# Substitutions in a minibinder against Sycon ciliatum profilin-1A-like

The target is profilin-1A-like from Sycon ciliatum, possibly a single domain of the protein.

Target sequence: MSWQQYVDYLLGTKCVTKAAILGLSNGQVWATTPGFAVSAIEVGVLRNAYQNPEDLYSNGLIVAGMHFVFLRRSGESALYGRKGANSGGVCICKTLTALIVGYYENGIQPGSCNAVVEKLGDYLREQHY

Starting minibinder: MTPYEKYEAGEITLEEALDLVGKMVENGEPVSEEEWDQLEEAARNKPKHLAYLRKLRQFQREQ

Predicted starting complex, target first:
Amino acid sequence: MSWQQYVDYLLGTKCVTKAAILGLSNGQVWATTPGFAVSAIEVGVLRNAYQNPEDLYSNGLIVAGMHFVFLRRSGESALYGRKGANSGGVCICKTLTALIVGYYENGIQPGSCNAVVEKLGDYLREQHY
Amino acid sequence: MTPYEKYEAGEITLEEALDLVGKMVENGEPVSEEEWDQLEEAARNKPKHLAYLRKLRQFQREQ
């Protein structure tokens, strides 16, 4: 399955409005949604934030130029954020080699997006990614 | 037990308590004013944690 097929899979769930998969080490875009531009600088900041939660407290999450309030971590792999009380949110899942980003619009349950992104993350880790 | 009570009992770290509070906020489960006060007091000597707690507290109020 190509990286674009994984992104298309996430979009097809209807729980994710925009998705991207980036190389963790260099922020290279492996696949994304048209117009959803997660930068290499943003990937670098997110990669480091898994080890430094105080940066998340101070700066929130910045994804494709959008600013999210950081809400919580789950294990060592997932970060969650919201743009505002009645706005969309983001789930960011780290694997060994990749960063999986799922963005959802207001009206989608955060838990629904989180579940499908994390399931893909688990699958990619099982495939040694 | 509330996230603060687990932290105060030594069962979890402050950062872990913040993750539990963040999950409550994410799910629309209200955190009481008393618990916010308790967590802010626990973070009184940790400026980044305190500022973050106040941000989450404000986020809840805007719902």

All structures and binding changes here are computational predictions rather than experimental observations.

## Trial 1: E16Y

E16Y is predicted to impair binding relative to the starting design, our initial reference. E16, in the binder's second helix, only grazes target R73, and tyrosine finds no lasting partner. Binder K55 gains a hydrogen bond to the backbone of target S58, but removing a negative charge near R73 may cost more.

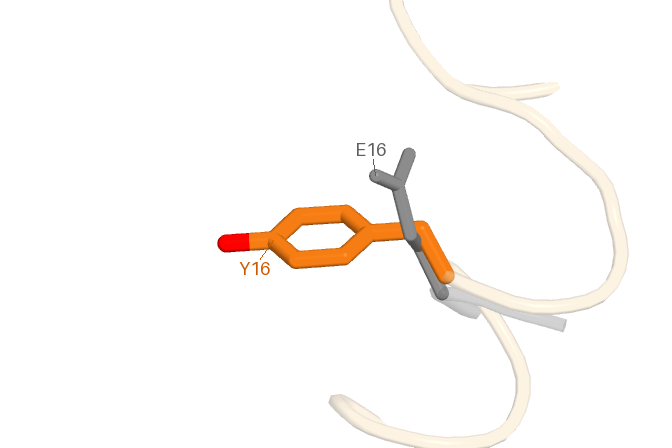
E16Y, with the old side chain in gray and the new one in orange; target residues, blue in these close-ups, are too distant to appear here. Dashes in these pictures mark polar contacts in a single prediction; only those that persist from model to model count as bonds in the text.

## Trial 2: G22L and K48E

With G22L and K48E, the binder is predicted to be much looser than the reference, and no reliable bound structure emerges. G22, in helix 2, lies just within reach of target L71 and R72, where leucine may not fit. K48, in helix 4, rests against target E54, so glutamate would bring two acids together. Either could be responsible.

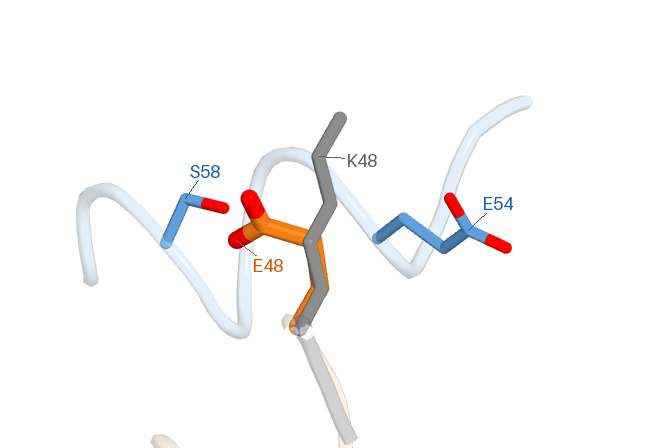
K48E laid onto the earlier design's pose, with target E54 and S58.

## Trial 3: E26D and K55A

Given E26D and K55A, the binder is expected to bind far worse, and the model cannot place it with confidence. E26, in helix 2, forms a salt bridge with target R72, hydrogen bonds to N114 and lies against L71 and P110. K55, in helix 4, hydrogen bonds to the backbone of target Y57. Aspartate shortens the first side chain and alanine removes the second's amino group, but their effects are not separated here.

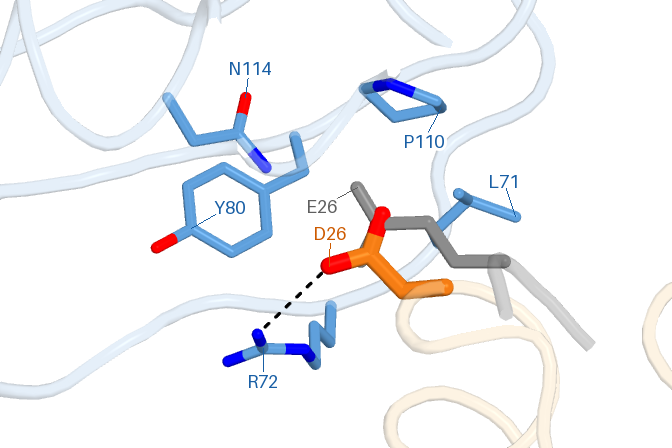
E26D with target L71, R72, Y80, P110 and N114.

## Trial 4: D19Q

D19Q is a large predicted setback, leaving no dependable binding mode. D19, in helix 2, sits against target R73, pairing with its charge and hydrogen bonding to its backbone. Glutamine can still hydrogen bond, but it is longer and neutral, which suggests that polarity alone is insufficient.

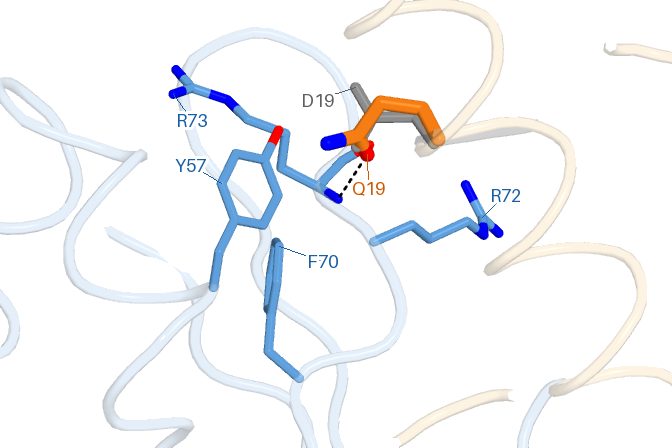
D19Q with target Y57, F70, R72 and R73.

## Trial 5: E26D

E26D alone probably weakens binding, according to the model. Aspartate keeps target L71 and the R72 salt bridge, and adds a salt bridge and a backbone hydrogen bond with R82, but it gives up P110 and N114. Binder D19 also loses its bond to the R73 backbone, while F59 shifts from target V69 to L71.

Glutamate's extra reach seems worth more than the new pairing. The milder result also suggests that K55A contributed to the loss in trial 3.

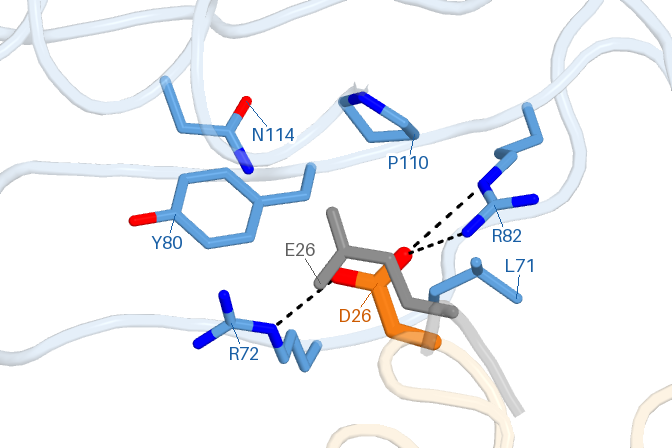
E26D with target L71, R72, Y80, R82, P110 and N114.

## Trial 6: Y52R and F59E

Y52R with F59E gives a far looser predicted binder, whose position on the target is uncertain. Both sites are in helix 4. Y52 nestles against target Y57 and F70 and hydrogen bonds to the backbone of F70 and L71, while F59 covers V69, R82, G84 and A85. Putting charges on these largely nonpolar contacts plausibly spoils the packing, though neither substitution is isolated.

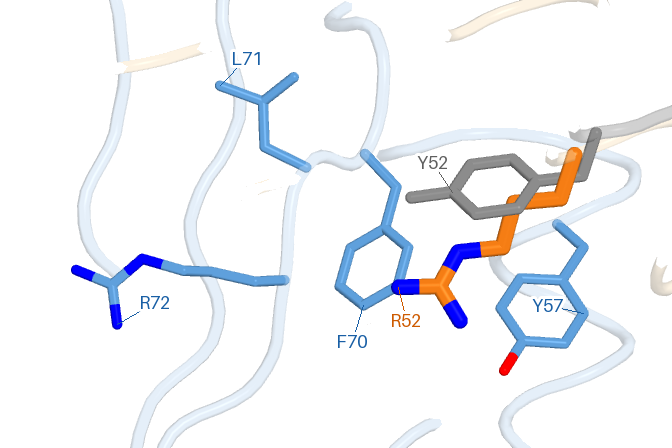
Y52R laid onto the earlier design's pose, with target Y57, F70, L71 and R72.

## Trial 7: E16Y and F59H

If the binder carries E16Y and F59H, the model expects much worse binding and settles on no convincing complex. E16Y alone did less harm, which points to F59H or the combination. Histidine is smaller and more polar than phenylalanine, and may cover the target surface around V69 and A85 poorly.

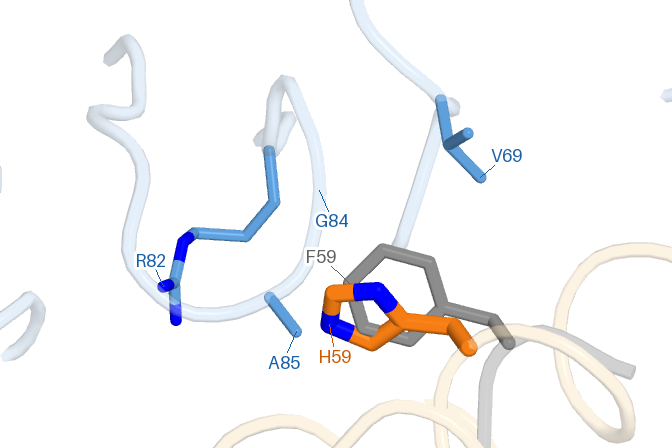
F59H with target V69, R82, G84 and A85.

## Trial 8: H49F and E62R

H49F with E62R is computed to be a major step back, with no trustworthy bound arrangement. H49, in helix 4, touches target E54 and Y57, and phenylalanine would offer that acid no polar partner. E62, near the binder's C-terminus, only brushes target A85, so its contacts say little about the charge reversal. The blame cannot be divided.

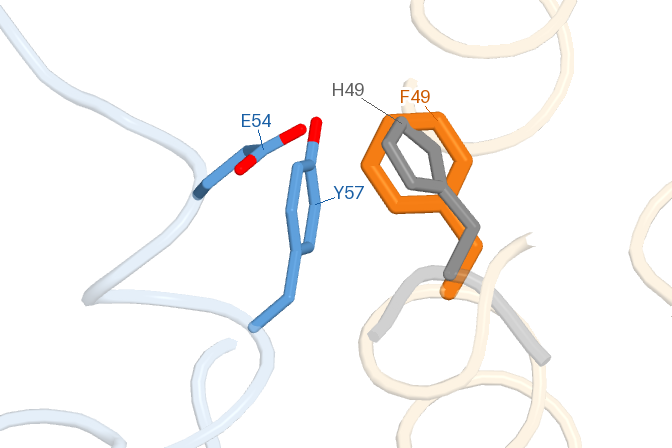
H49F with target E54 and Y57.

## Trial 9: E15K

E15K is predicted to impair binding severely, and the binder no longer docks reliably. E15, in helix 2, leans on target Y57 close to the like-charged E54, so lysine looks attractive on paper. The old contacts do not explain the result, although target R73 is also nearby and might repel a lysine.

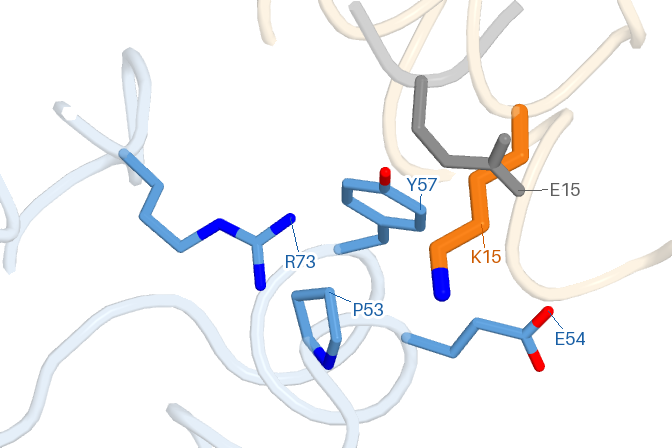
E15K with target P53, E54, Y57 and R73.

## Trial 10: G28R

G28R yields a tighter predicted binder than the reference. G28, in the loop after helix 2, has no consistent contact with the target. Arginine ends up near the like-charged target R82, and binder K48 loses its contact with E54. Neither change explains the gain, which might instead come from the loop's conformation. G28R is carried forward in the new reference.

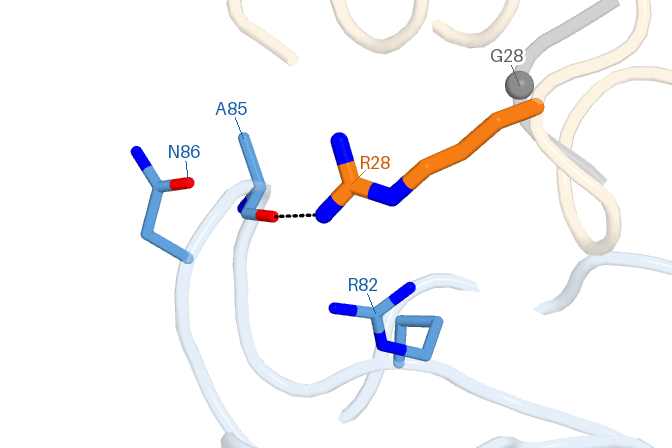
G28R with target R82, A85 and N86.

## Trial 11: V25Y and Q63V

With V25Y and Q63V added, the binder is expected to bind much worse. V25, in helix 2, has no regular target partner, whereas tyrosine reaches L71. At the C-terminus, Q63 rests on target A85, which valine hardly reaches.

Binder D19 loses its packing and backbone hydrogen bond with target R73 and bonds to Y57 instead. E26 moves from target L71 to Y80, and K48 picks up S58. The bulky tyrosine may displace established contacts, but Q63V could also contribute.

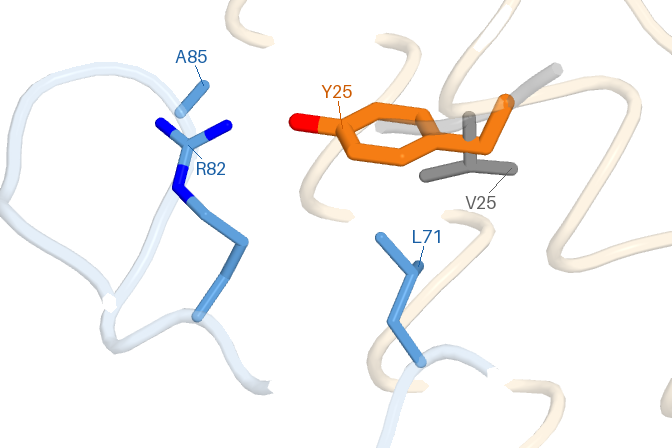
V25Y with target L71, R82 and A85.

## Trial 12: D19S

D19S is likely a heavy loss for binding, with no well-defined complex predicted. Serine is small and polar, but cannot replace aspartate's salt bridge with target R73. Together with D19Q, this suggests that the problem is missing charge more than excess length.

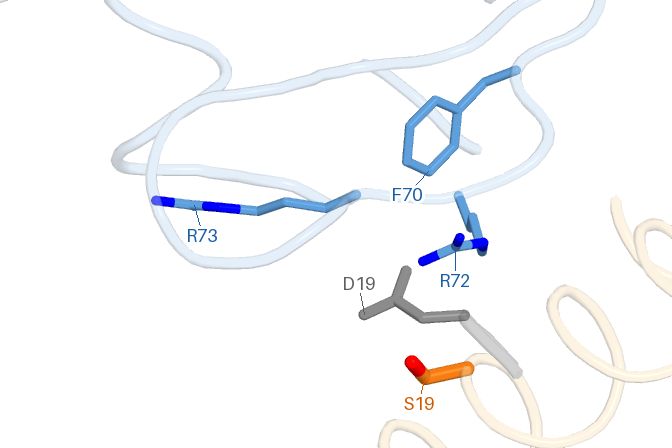
D19S with target F70, R72 and R73.

## Trial 13: E26W and Y52V

E26W with Y52V sharply weakens predicted binding and leaves the binding mode unresolved. Tryptophan removes the acid that pairs with target R72 and bonds to N114, and adds considerable bulk. Valine removes the ring lying against target Y57 and F70. Either could account for the loss.

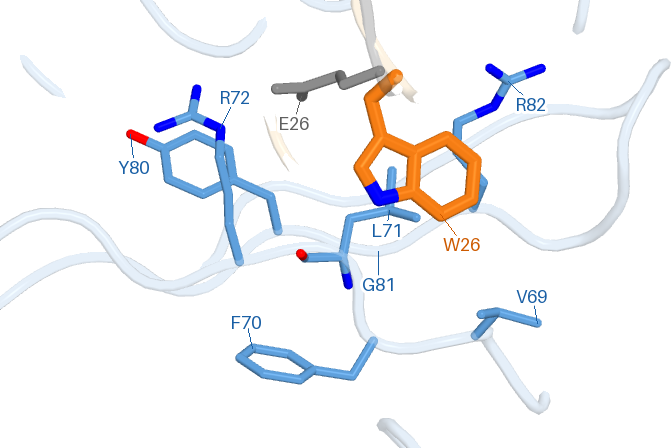
E26W laid onto the earlier design's pose, with target V69, F70, L71, R72, Y80, G81 and R82.

## Trial 14: L18K

L18K produces a much looser binder in the model, without a credible placement on the target. L18, in helix 2, makes hydrophobic contact with the ring of target Y57. Lysine would probably have to shed water from its charged tip to fill the same space.

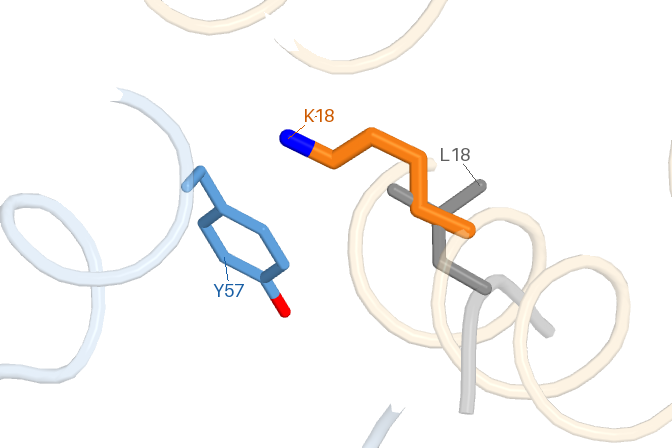
L18K with target Y57.

## Trial 15: D19L

Given D19L, the binder is predicted to bind far worse, and its docking becomes unreliable. Leucine resembles aspartate in shape but can form neither the salt bridge nor the side-chain hydrogen bond with target R73. Shape alone appears inadequate.

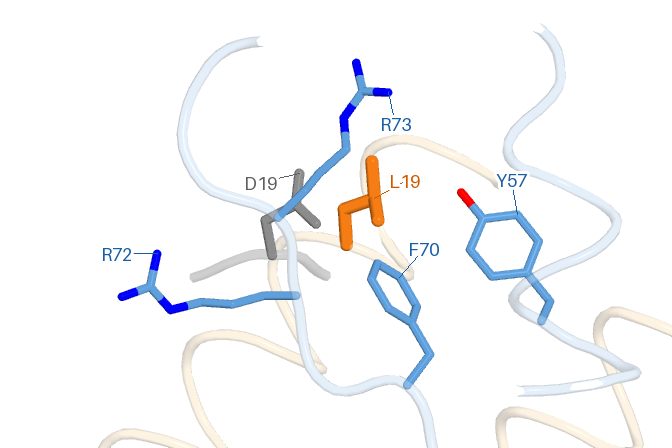
D19L with target Y57, F70, R72 and R73.

## Trial 16: D19R

D19R is a large computed setback, again with no dependable complex. It replaces the partner of target R73 with a like charge. Since the neutral replacements also fare badly, loss of the carboxylate is the simplest shared explanation, and repulsion may add to it.

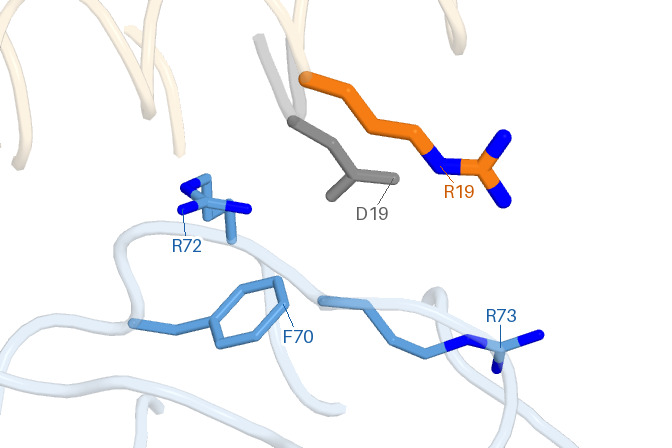
D19R with target F70, R72 and R73.

## Trial 17: H49F and Y52L

H49F with Y52L is expected to impair binding greatly. F49 keeps target Y57 but loses E54. L52 still touches Y57 and F70, without tyrosine's hydrogen bonds to the target backbone. Binder E15 and L18 both come away from Y57, while E15 forms a salt bridge with target R73 and K48 forms one with E54.

The new charge pairs apparently cannot offset the thinner packing around Y57, though neither substitution can be singled out.

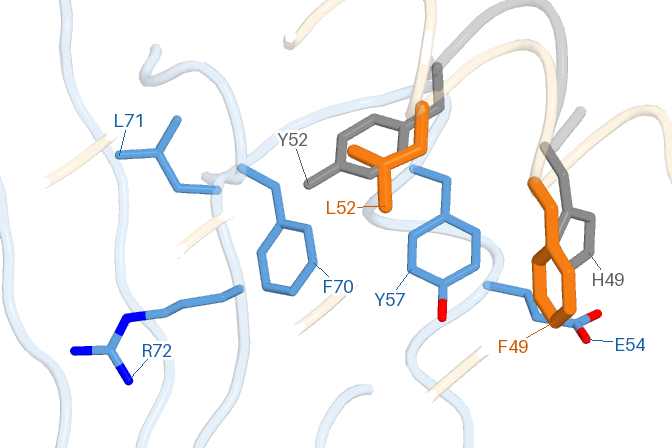
Y52L and H49F with target E54, Y57, F70, L71 and R72.

## Trial 18: F59M

F59M makes the binder much looser than the reference in the prediction. Methionine touches the same target residues, V69, R82, G84 and A85, so the local contacts do not explain the drop. Farther away, binder K48 gains target E54 and S58, while D19 loses its packing and backbone hydrogen bond with R73. The flat, rigid phenyl ring may help seat the whole binder.

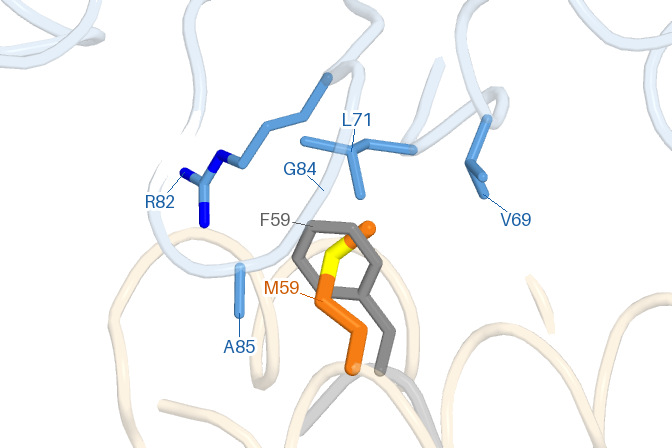
F59M with target V69, L71, R82, G84 and A85.

## Trial 19: L18M and Y52H

If the binder receives L18M and Y52H, it is predicted to bind better. M18 keeps leucine's contact with target Y57. H52 stays against Y57 and F70 but drops the hydrogen bonds to the F70 and L71 backbone, and binder F59 loses target V69.

Those hydrogen bonds therefore seem dispensable in this pairing. Flexible methionine and a smaller ring may fit better around Y57, but the contacts do not show why, and neither substitution can take sole credit. Both are kept.

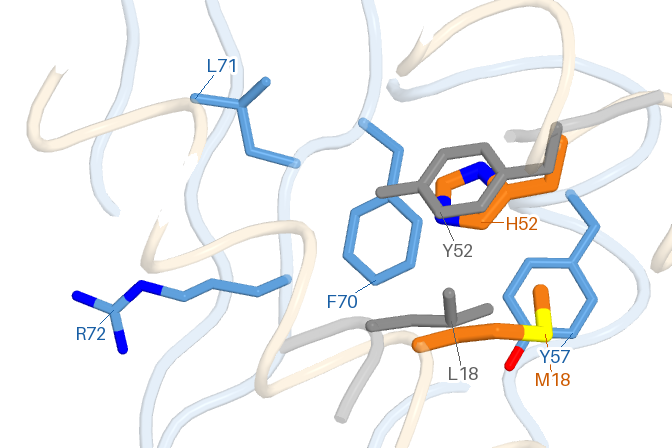
Y52H and L18M with target Y57, F70, L71 and R72.

## The resulting design

The best design combines L18M, G28R and Y52H. It is predicted to bind far better than the starting design, with a confidently modelled interface.

Final sequence: MTPYEKYEAGEITLEEAMDLVGKMVENREPVSEEEWDQLEEAARNKPKHLAHLRKLRQFQREQ

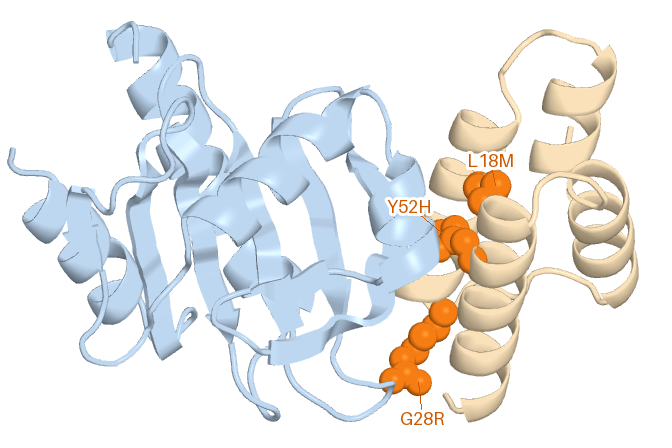
The whole final complex, with the target pale blue, the binder pale orange and the side chains that differ from the start as orange spheres.

## What this target wants from a binder

The predictions favor acids on helix 2 facing the target's strand arginines. Binder D19 pairs with R73 and tolerates none of the replacements tried. At position 26, glutamate spans R72 and N114 and does better than aspartate.

Around target Y57 and F70, they favor a hydrophobic side chain at binder position 18 and a ring at 52, with methionine and histidine the best pair tried. Phenylalanine is preferred at 59, against target L71, R82, G84 and A85. H49 and K55 look worth keeping, although they were only changed alongside other residues. Arginine is favored over glycine at loop position 28, for reasons the contacts leave unclear.

The predictions argue against removing the acid at 19, putting lysine at 15 or 18, and trading the ring at 59 for methionine. Extra bulk at 22 or 25 is suspect, on the evidence of paired substitutions only. New salt bridges are also a poor guide here, since they appear in variants with weaker predicted binding when the contacts with target R73 or Y57 are disturbed.